Researcher: The binder covers a mostly helical surface of a DUF7344 domain-containing protein from Halobacteriales, where acidic side chains flank exposed hydrophobic ones.

The target is MSQKAWNVADGAVGTDALFEVLSRERRRYALYCLQRHRNPMTLPNLADEVALLERGERSLVDVPEEEVKSVYMDLYHSHVPKMADEGVVEYDQDEDAVRLTYEFTTLDLEEFV

The starting minibinder, with 87 residues, is MSREERIKRIEENIEEIAKAIDSDPAKALIYAIEATGLAAEVMGDPKYQGRKKKGERRLENSSLSTIKSFAKALKEELEKLIKEIKQ

Computed backbone of the complex, before any changes:
């Protein structure tokens, strides 16, 4: 439980910024998907996966499409910009894709989702 | 069409999805939508009609990458169904 050995990774993301980024559940789901599923990921596909995790459904085919759309808009307008400003991800406008650029070496994102 | 004929057609469509998924995701989704409609007839469970309608909306309104993802998800659910039926 007392795991105190954690690092600020190369790229200068401070501890406070990292905890601020991780303070929102949707951001934690998005980062988990990039780390564990596929990096980079198109924002529409990321929205699919985040909506799936938030709903707790077993399959994307059962997630309401309006919720996927809502997640996409929230990621696009709020969370991706915030995570990019803090240096945790990069956003590619041409591909509409998000790439995780911060390496979580001492934090286990699985425990935060 | 008989139950057995519907099941056989679902299996055939699963194969066609696999063939098309990388080169023509829209075609893969069309096969997946058809097979899901057949699954609705076989099972009588309204969830299959819901999945079919979502697939149709994706075909009309989504990027190729999300069309591909949904076709894969439908294929996985159809494969599970076939496995359950054959046990």
């Amino acid at each position: 439980m007392s795991q105190k050995a954690w690092n600020v990774a190369d790229g200068a993301v401070g501890t406070d910024a990292l905890f601020e980024v991780l303070s929102r559940e949707r951001r934690r789901y998005a980062l988990y998907c990039l780390q564990r599923h596929r990096n980079p990921m198109t924002l529409p596909n990321l929205a699919d996966e985040v909506a799936l995790l938030e709903r707790g459904e077993r399959s994307l085919v059962d997630v309401p499409e309006e919720e996927v759309k809502s997640v996409y808009m929230d990621l696009y307008h709020s969370h991706v910009p915030k995570m990019a400003d803090e240096g945790v991800v990069e956003y590619d406008q041409d591909e509409d894709a998000v790439r995780l650029t911060y390496e979580f070496t001492t934090l286990d994102l699985e425990e935060f989702v | 069409m008989s139950r057995e004929e519907r099941i056989k057609r679902i299996e055939e469509n699963i194969e066609e999805i696999a063939k098309a998924i990388d080169s023509d995701p829209a075609k893969a989704l069309i096969y997946a939508i058809e097979a899901t409609g057949l699954a609705a007839e076989v099972m009588g469970d309204p969830k299959y009609q819901g999945r079919k309608k979502k697939g149709e909306r994706r075909l009309e309104n989504s990027s190729l990458s999300t069309i591909k993802s949904f076709a894969k998800a439908l294929k996985e659910e159809l494969e599970k169904l076939i496995k359950e039926i054959k046990q």

How do they meet?

Modeller: All the structures and binding effects here are computed, not measured. On the binder's third helix, R51 lies against target V61 and pairs with D62, K54 hydrogen-bonds to the target backbone there, and R58 forms salt bridges with target D48 and E65. On its fourth helix, F70 and L74 cover the target's L60–V61 patch, T66 meets target P44, and E77 meets target S59. Every mutation is in the binder, and each mutant is compared with the baseline, the best design so far.

Researcher: What consequence does F70Y have for binding?

Modeller: Predicted binding becomes much weaker. The phenylalanine rests on target L60 and V61, whereas the tyrosine mutant has no reliable pose. A hydroxyl may be costly to bury against these greasy side chains.

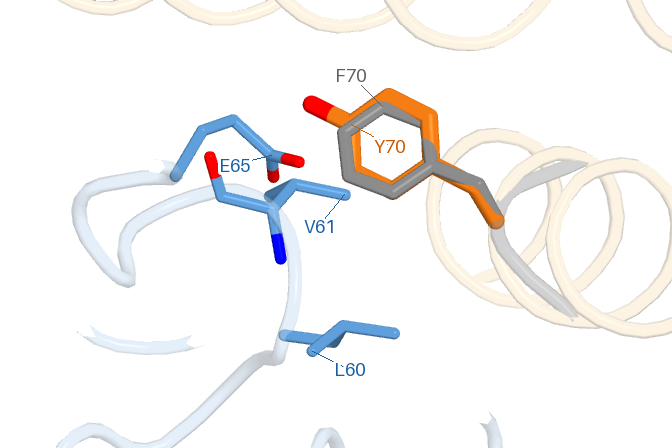
F70Y overlaid on the baseline pose near target L60, V61 and E65, with the old side chain gray, the new one orange and target residues blue. The close-ups each come from a single predicted structure, whose polar contacts are dashed; a bond that most other predictions lack is treated as absent in the text.

Researcher: Is R51M expected to enhance or reduce affinity?

Modeller: It is expected to reduce it sharply. Methionine still touches target V61 but cannot pair with D62. The binder shifts, and although its K54 and R57 find new salt bridges, its K54 loses the bond to target V61's backbone and its R58 loses the salt bridge to target E65.

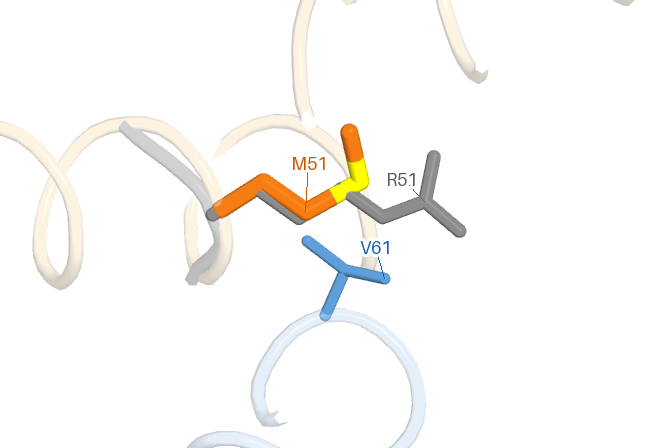
R51M beside target V61, with the old binder overlaid on the new pose.

Researcher: What happens if we go with T66S?

Modeller: Predicted binding improves, and this becomes the baseline. Threonine sits against target P44, while serine only grazes P44 and N45. Next door, binder S65 gains a hydrogen bond to target T42, so removing the methyl group perhaps lets this end of the helix settle better.

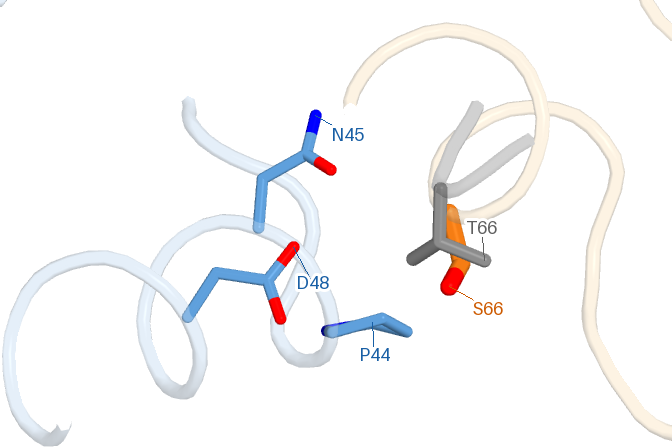
T66S near target P44, N45 and D48.

Researcher: A basic question: what does R57I do to affinity?

Modeller: It greatly reduces predicted affinity, leaving no dependable pose. The arginine only brushes target E65, so direct contacts don't explain the drop.

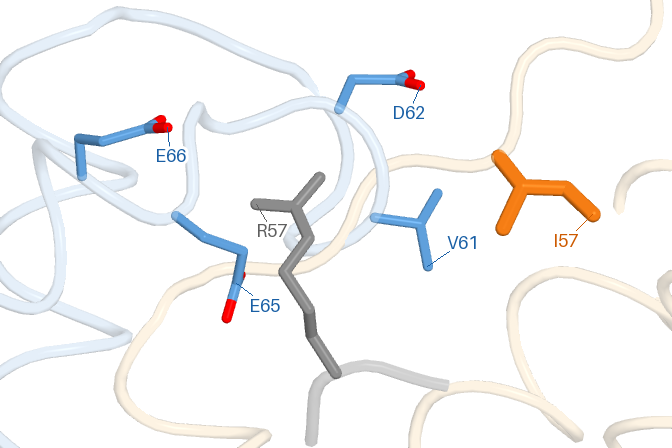
R57I overlaid on the baseline pose near target D62, E65 and E66.

Researcher: How does R51Y affect binding?

Modeller: Binding becomes far weaker in the prediction. Arginine's contact with target V61 and salt bridge to D62 give way to an uncertain placement of the binder. Tyrosine lacks the charge, and its hydroxyl apparently makes no adequate substitute.

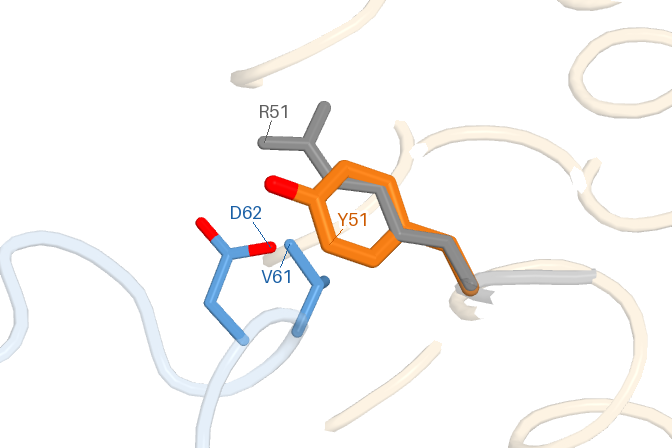
R51Y overlaid on the baseline pose beside target V61 and D62.

Researcher: Should S69N enhance affinity or reduce it?

Modeller: It is expected to enhance it, and joins the baseline. Asparagine keeps serine's hydrogen bond to target D48 and also reaches N45. Further along the helix, binder A73 now meets target L60, and binder E77 touches target V61 and hydrogen-bonds to S59. The longer polar side chain seems to seat the whole helix more snugly.

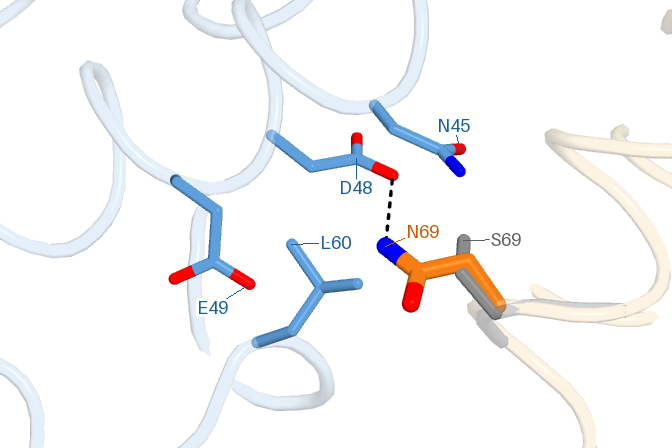
S69N among target N45, D48, E49 and L60.

Researcher: What if we combine A20V, R51W, R57N and S63P?

Modeller: Modelled binding improves, and all four enter the baseline. Tryptophan keeps the contact with target V61 and replaces the salt bridge to D62 with a hydrogen bond, which its ring NH can donate. Proline rests on target P44, which serine only skims. Binder N57 grazes target E65, and binder V20 makes no lasting contact. The gain comes despite binder K80 nearing the like-charged target R58, and no single mutation can take the credit.

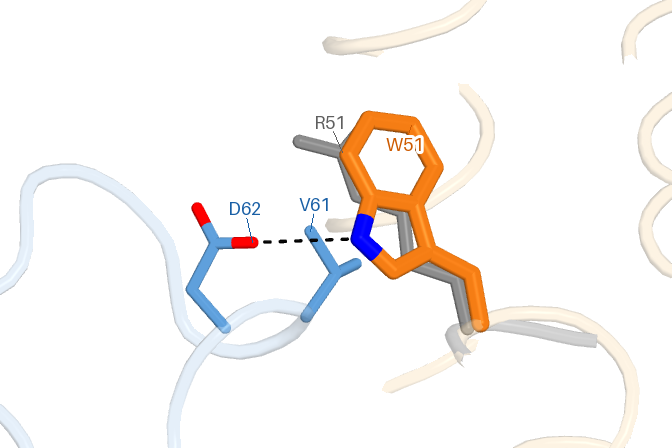
R51W beside target V61 and D62.

Researcher: What does L74H do to affinity?

Modeller: It lowers predicted affinity a great deal. Histidine still touches target V61, and binder K80 even moves clear of target R58. The likely trouble is that a polar ring partners valine less well than leucine does.

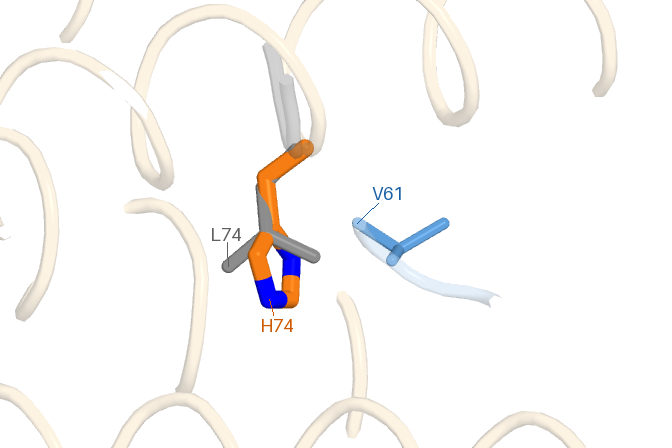
L74H beside target V61.

Researcher: What consequence do K54R, S65D, E77A and K80R have together?

Modeller: Predicted binding becomes much weaker. Arginine at 54 adds a bond to the backbone of target L60 and a salt bridge to target E65, and aspartate keeps the contacts with target T42. But alanine gives up target S59 and scarcely reaches V61, and binder R80 still faces target R58. Binder W51 trades its bond to target D62 for a backbone bond, and binder N69 leaves target N45. The cause can't be isolated, but extra hydrogen bonds guarantee nothing.

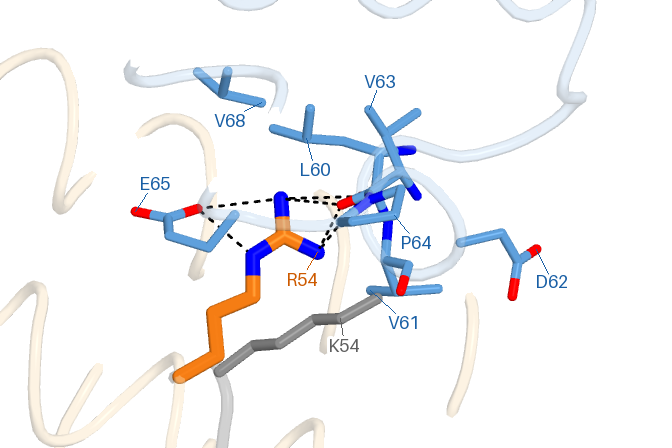
K54R beside the target stretch from L60 to E65.

Researcher: Are K54L, R58H, E77F and K80L together expected to enhance or reduce affinity?

Modeller: To reduce it heavily, with no credible pose. The set removes the binder lysine that bonds to the backbone of target V61 and V63, and the binder arginine that pairs with target D48 and E65. Those losses plausibly outweigh any relief from removing the charge near target R58.

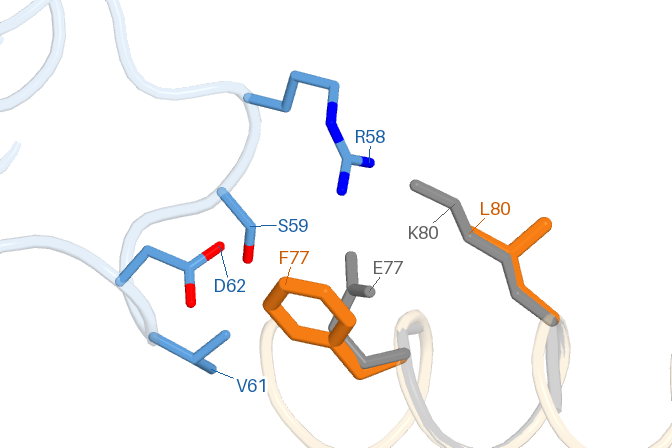
E77F and K80L overlaid on the baseline pose near target R58, S59 and V61.

Researcher: What happens with F70W?

Modeller: Predicted binding gets weaker. Tryptophan still covers target L60 and V61, but binder W51 loses its bond to target D62, binder R58 lies less closely on target E65, and binder E77 leaves target S59. The larger ring probably displaces its neighbours. Phenylalanine fares better than either aromatic alternative.

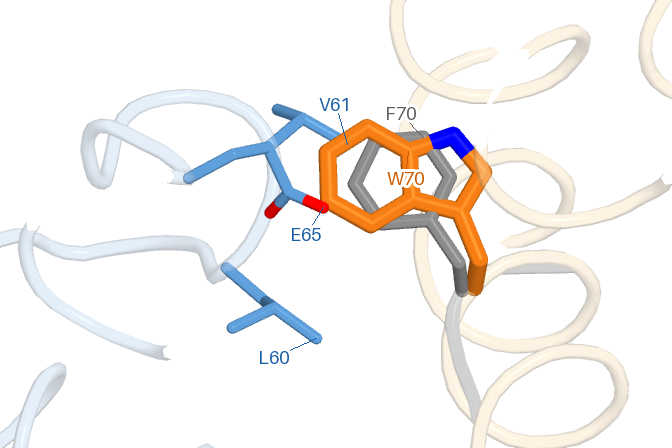
F70W against target L60, V61 and E65.

Researcher: And what does R58Y do to affinity?

Modeller: It cuts predicted affinity steeply, and the pose becomes uncertain. The binder's arginine bridges target D48 and E65, and a neutral ring cannot offer those carboxylates the same charge pairing.

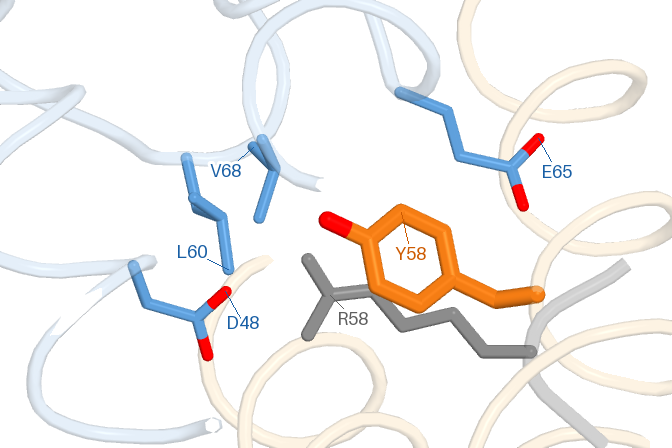
R58Y near target D48, L60, E65 and V68.

Researcher: What follows from combining W51F, R58Y, S66E and N69E?

Modeller: Binding is predicted to be far weaker, without a settled pose. R58Y does that alone, so the others can't be judged. Chemically, phenylalanine cannot hydrogen-bond to target D62, and the glutamates bring negative charge near target D48.

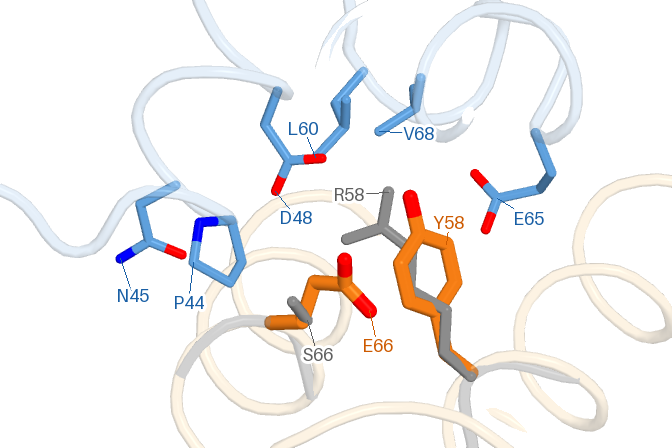
R58Y and S66E overlaid on the baseline pose near target P44, N45, D48 and E65.

Researcher: Would A26V, W51R, P63S and N69S together enhance or reduce affinity?

Modeller: They are expected to reduce it. Arginine restores the salt bridge to target D62, but the serines give up close contact with target P44 and N45, and binder E77 slips off target V61. Binder V26 has no regular target partner. The result fits the earlier gain from S69N, though that reversal isn't isolated here.

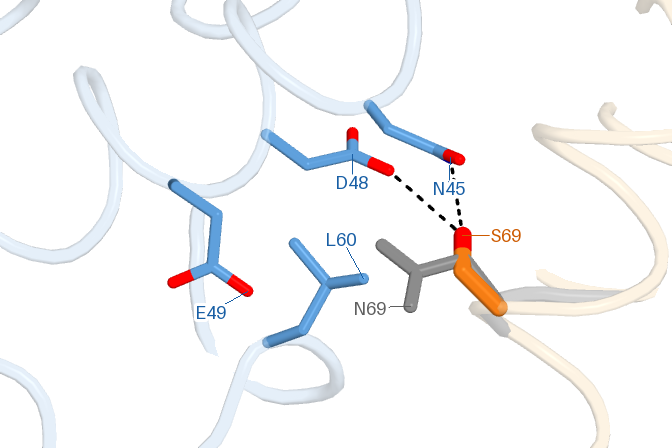
N69S among target N45, D48, E49 and L60.

Researcher: What happens if we take R58K, S66N, A73L and E77I?

Modeller: Modelled binding gets much weaker, and no convincing pose emerges. Lysine keeps the charge but may not span target D48 and E65 as arginine does, while leucine may crowd target L60 where alanine fits. Any of the four could contribute.

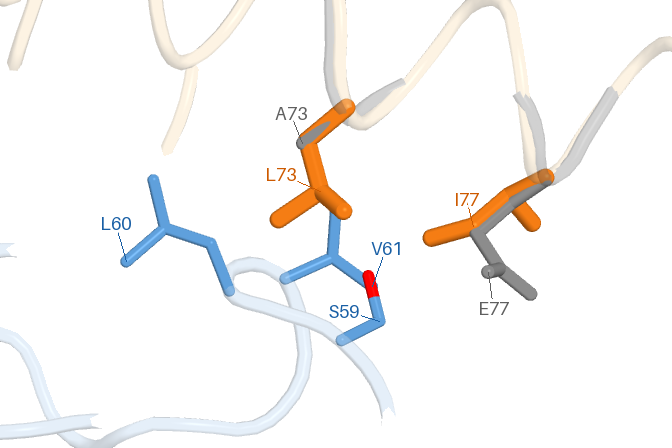
E77I and A73L overlaid on the baseline pose near target S59, L60 and V61.

Researcher: What do K54E, N57M, L74Q and E77Q do to affinity?

Modeller: They reduce it severely in the prediction, leaving the binder's position unresolved. Glutamate at 54 cannot donate lysine's backbone bonds and faces the acidic target E65, while glutamine at 74 puts a polar group by target V61. Both are plausible causes, with neither singled out.

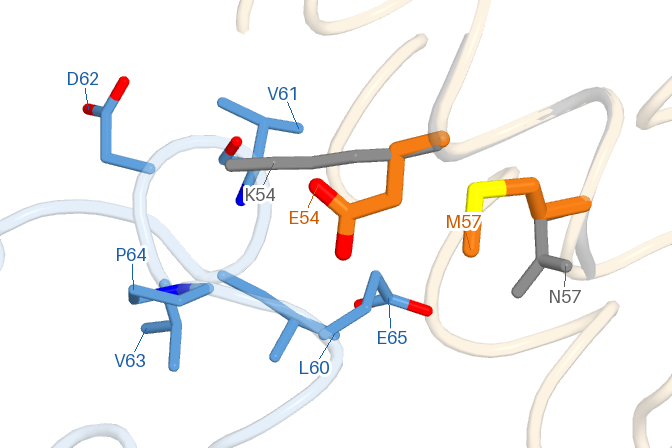
K54E and N57M overlaid on the baseline pose near target V61, V63 and E65.

Researcher: What consequence does K54L have by itself?

Modeller: Predicted binding becomes far weaker, with no trustworthy pose. Lysine lies along target E65 and bonds to the backbone of V61 and V63. Leucine offers only hydrocarbon, which suggests that the amino group helps hold the binder in place.

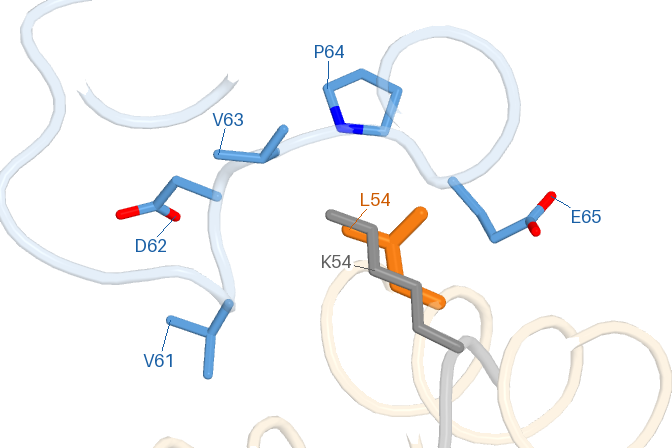
K54L overlaid on the baseline pose beside the target stretch from V61 to E65.

Researcher: Is S65E expected to enhance or reduce affinity?

Modeller: It is expected to reduce it. Serine nestles against target T42 and hydrogen-bonds to it. The longer glutamate bonds to target N45 instead, and binder N69 loses its own contact there, so the two may compete.

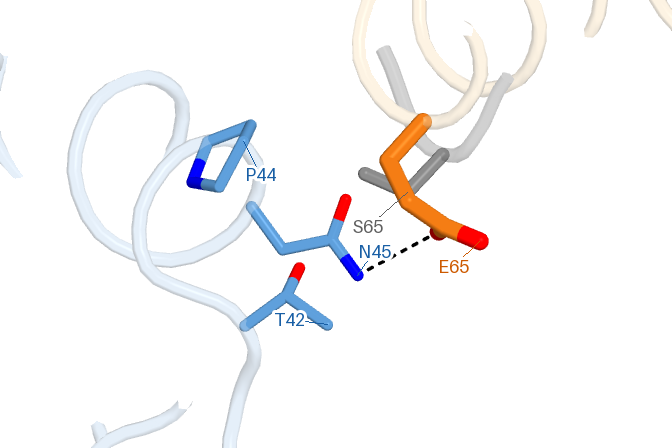
S65E near target T42, P44 and N45.

Researcher: What happens if we go with S65Y?

Modeller: Predicted binding gets much weaker. Tyrosine touches target T42 without the hydrogen bond, and binder N69 again loses target N45. Aspartate, glutamate and tyrosine at 65 all accompany that loss, suggesting little room for more than serine.

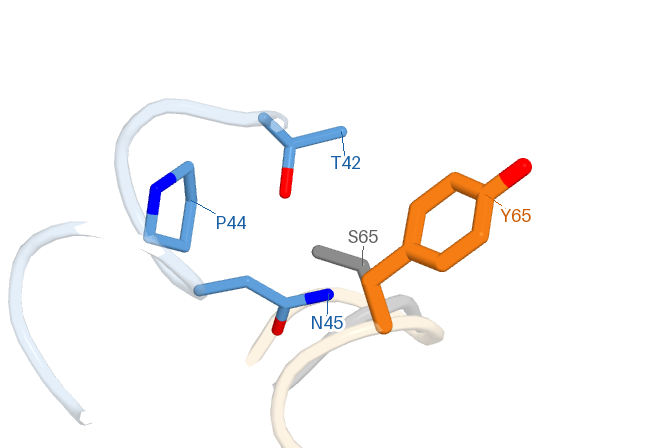
S65Y near target T42, P44 and N45.

Researcher: Which design is best overall?

Modeller: The one carrying A20V, R51W, R57N, S63P, T66S and S69N. It has a confidently modelled interface and is predicted to bind far better than the start.

Its sequence is MSREERIKRIEENIEEIAKVIDSDPAKALIYAIEATGLAAEVMGDPKYQGWKKKGENRLENSPLSSIKNFAKALKEELEKLIKEIKQ

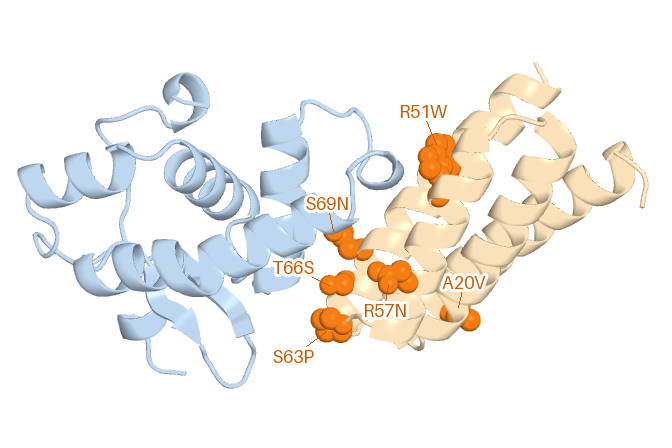
The final complex, with the target pale blue, the binder pale orange and side chains that differ from the start as orange spheres.

Researcher: So what does this target want from a binder?

Modeller: The predictions favor hydrophobic cover for target L60 and V61 from binder F70, A73 and L74, with E77 at the edge. Around that patch they favor particular polar partners: lysine at binder 54 for the backbone of target V61 and V63, and arginine at binder 58 for target D48 and E65. Binder 51 seems to need a side chain that both covers target V61 and bonds to D62, as tryptophan and arginine do.

Near target T42, P44, N45 and D48, they favor compact binder residues: serine at 65 and 66, asparagine at 69 and, with support only from combined mutations, proline at 63.

On the binder, they argue against larger or more polar rings at 70, histidine at 74, bulk at 65, methionine or tyrosine at 51, isoleucine at 57, and removing the positive charge at 54 or 58.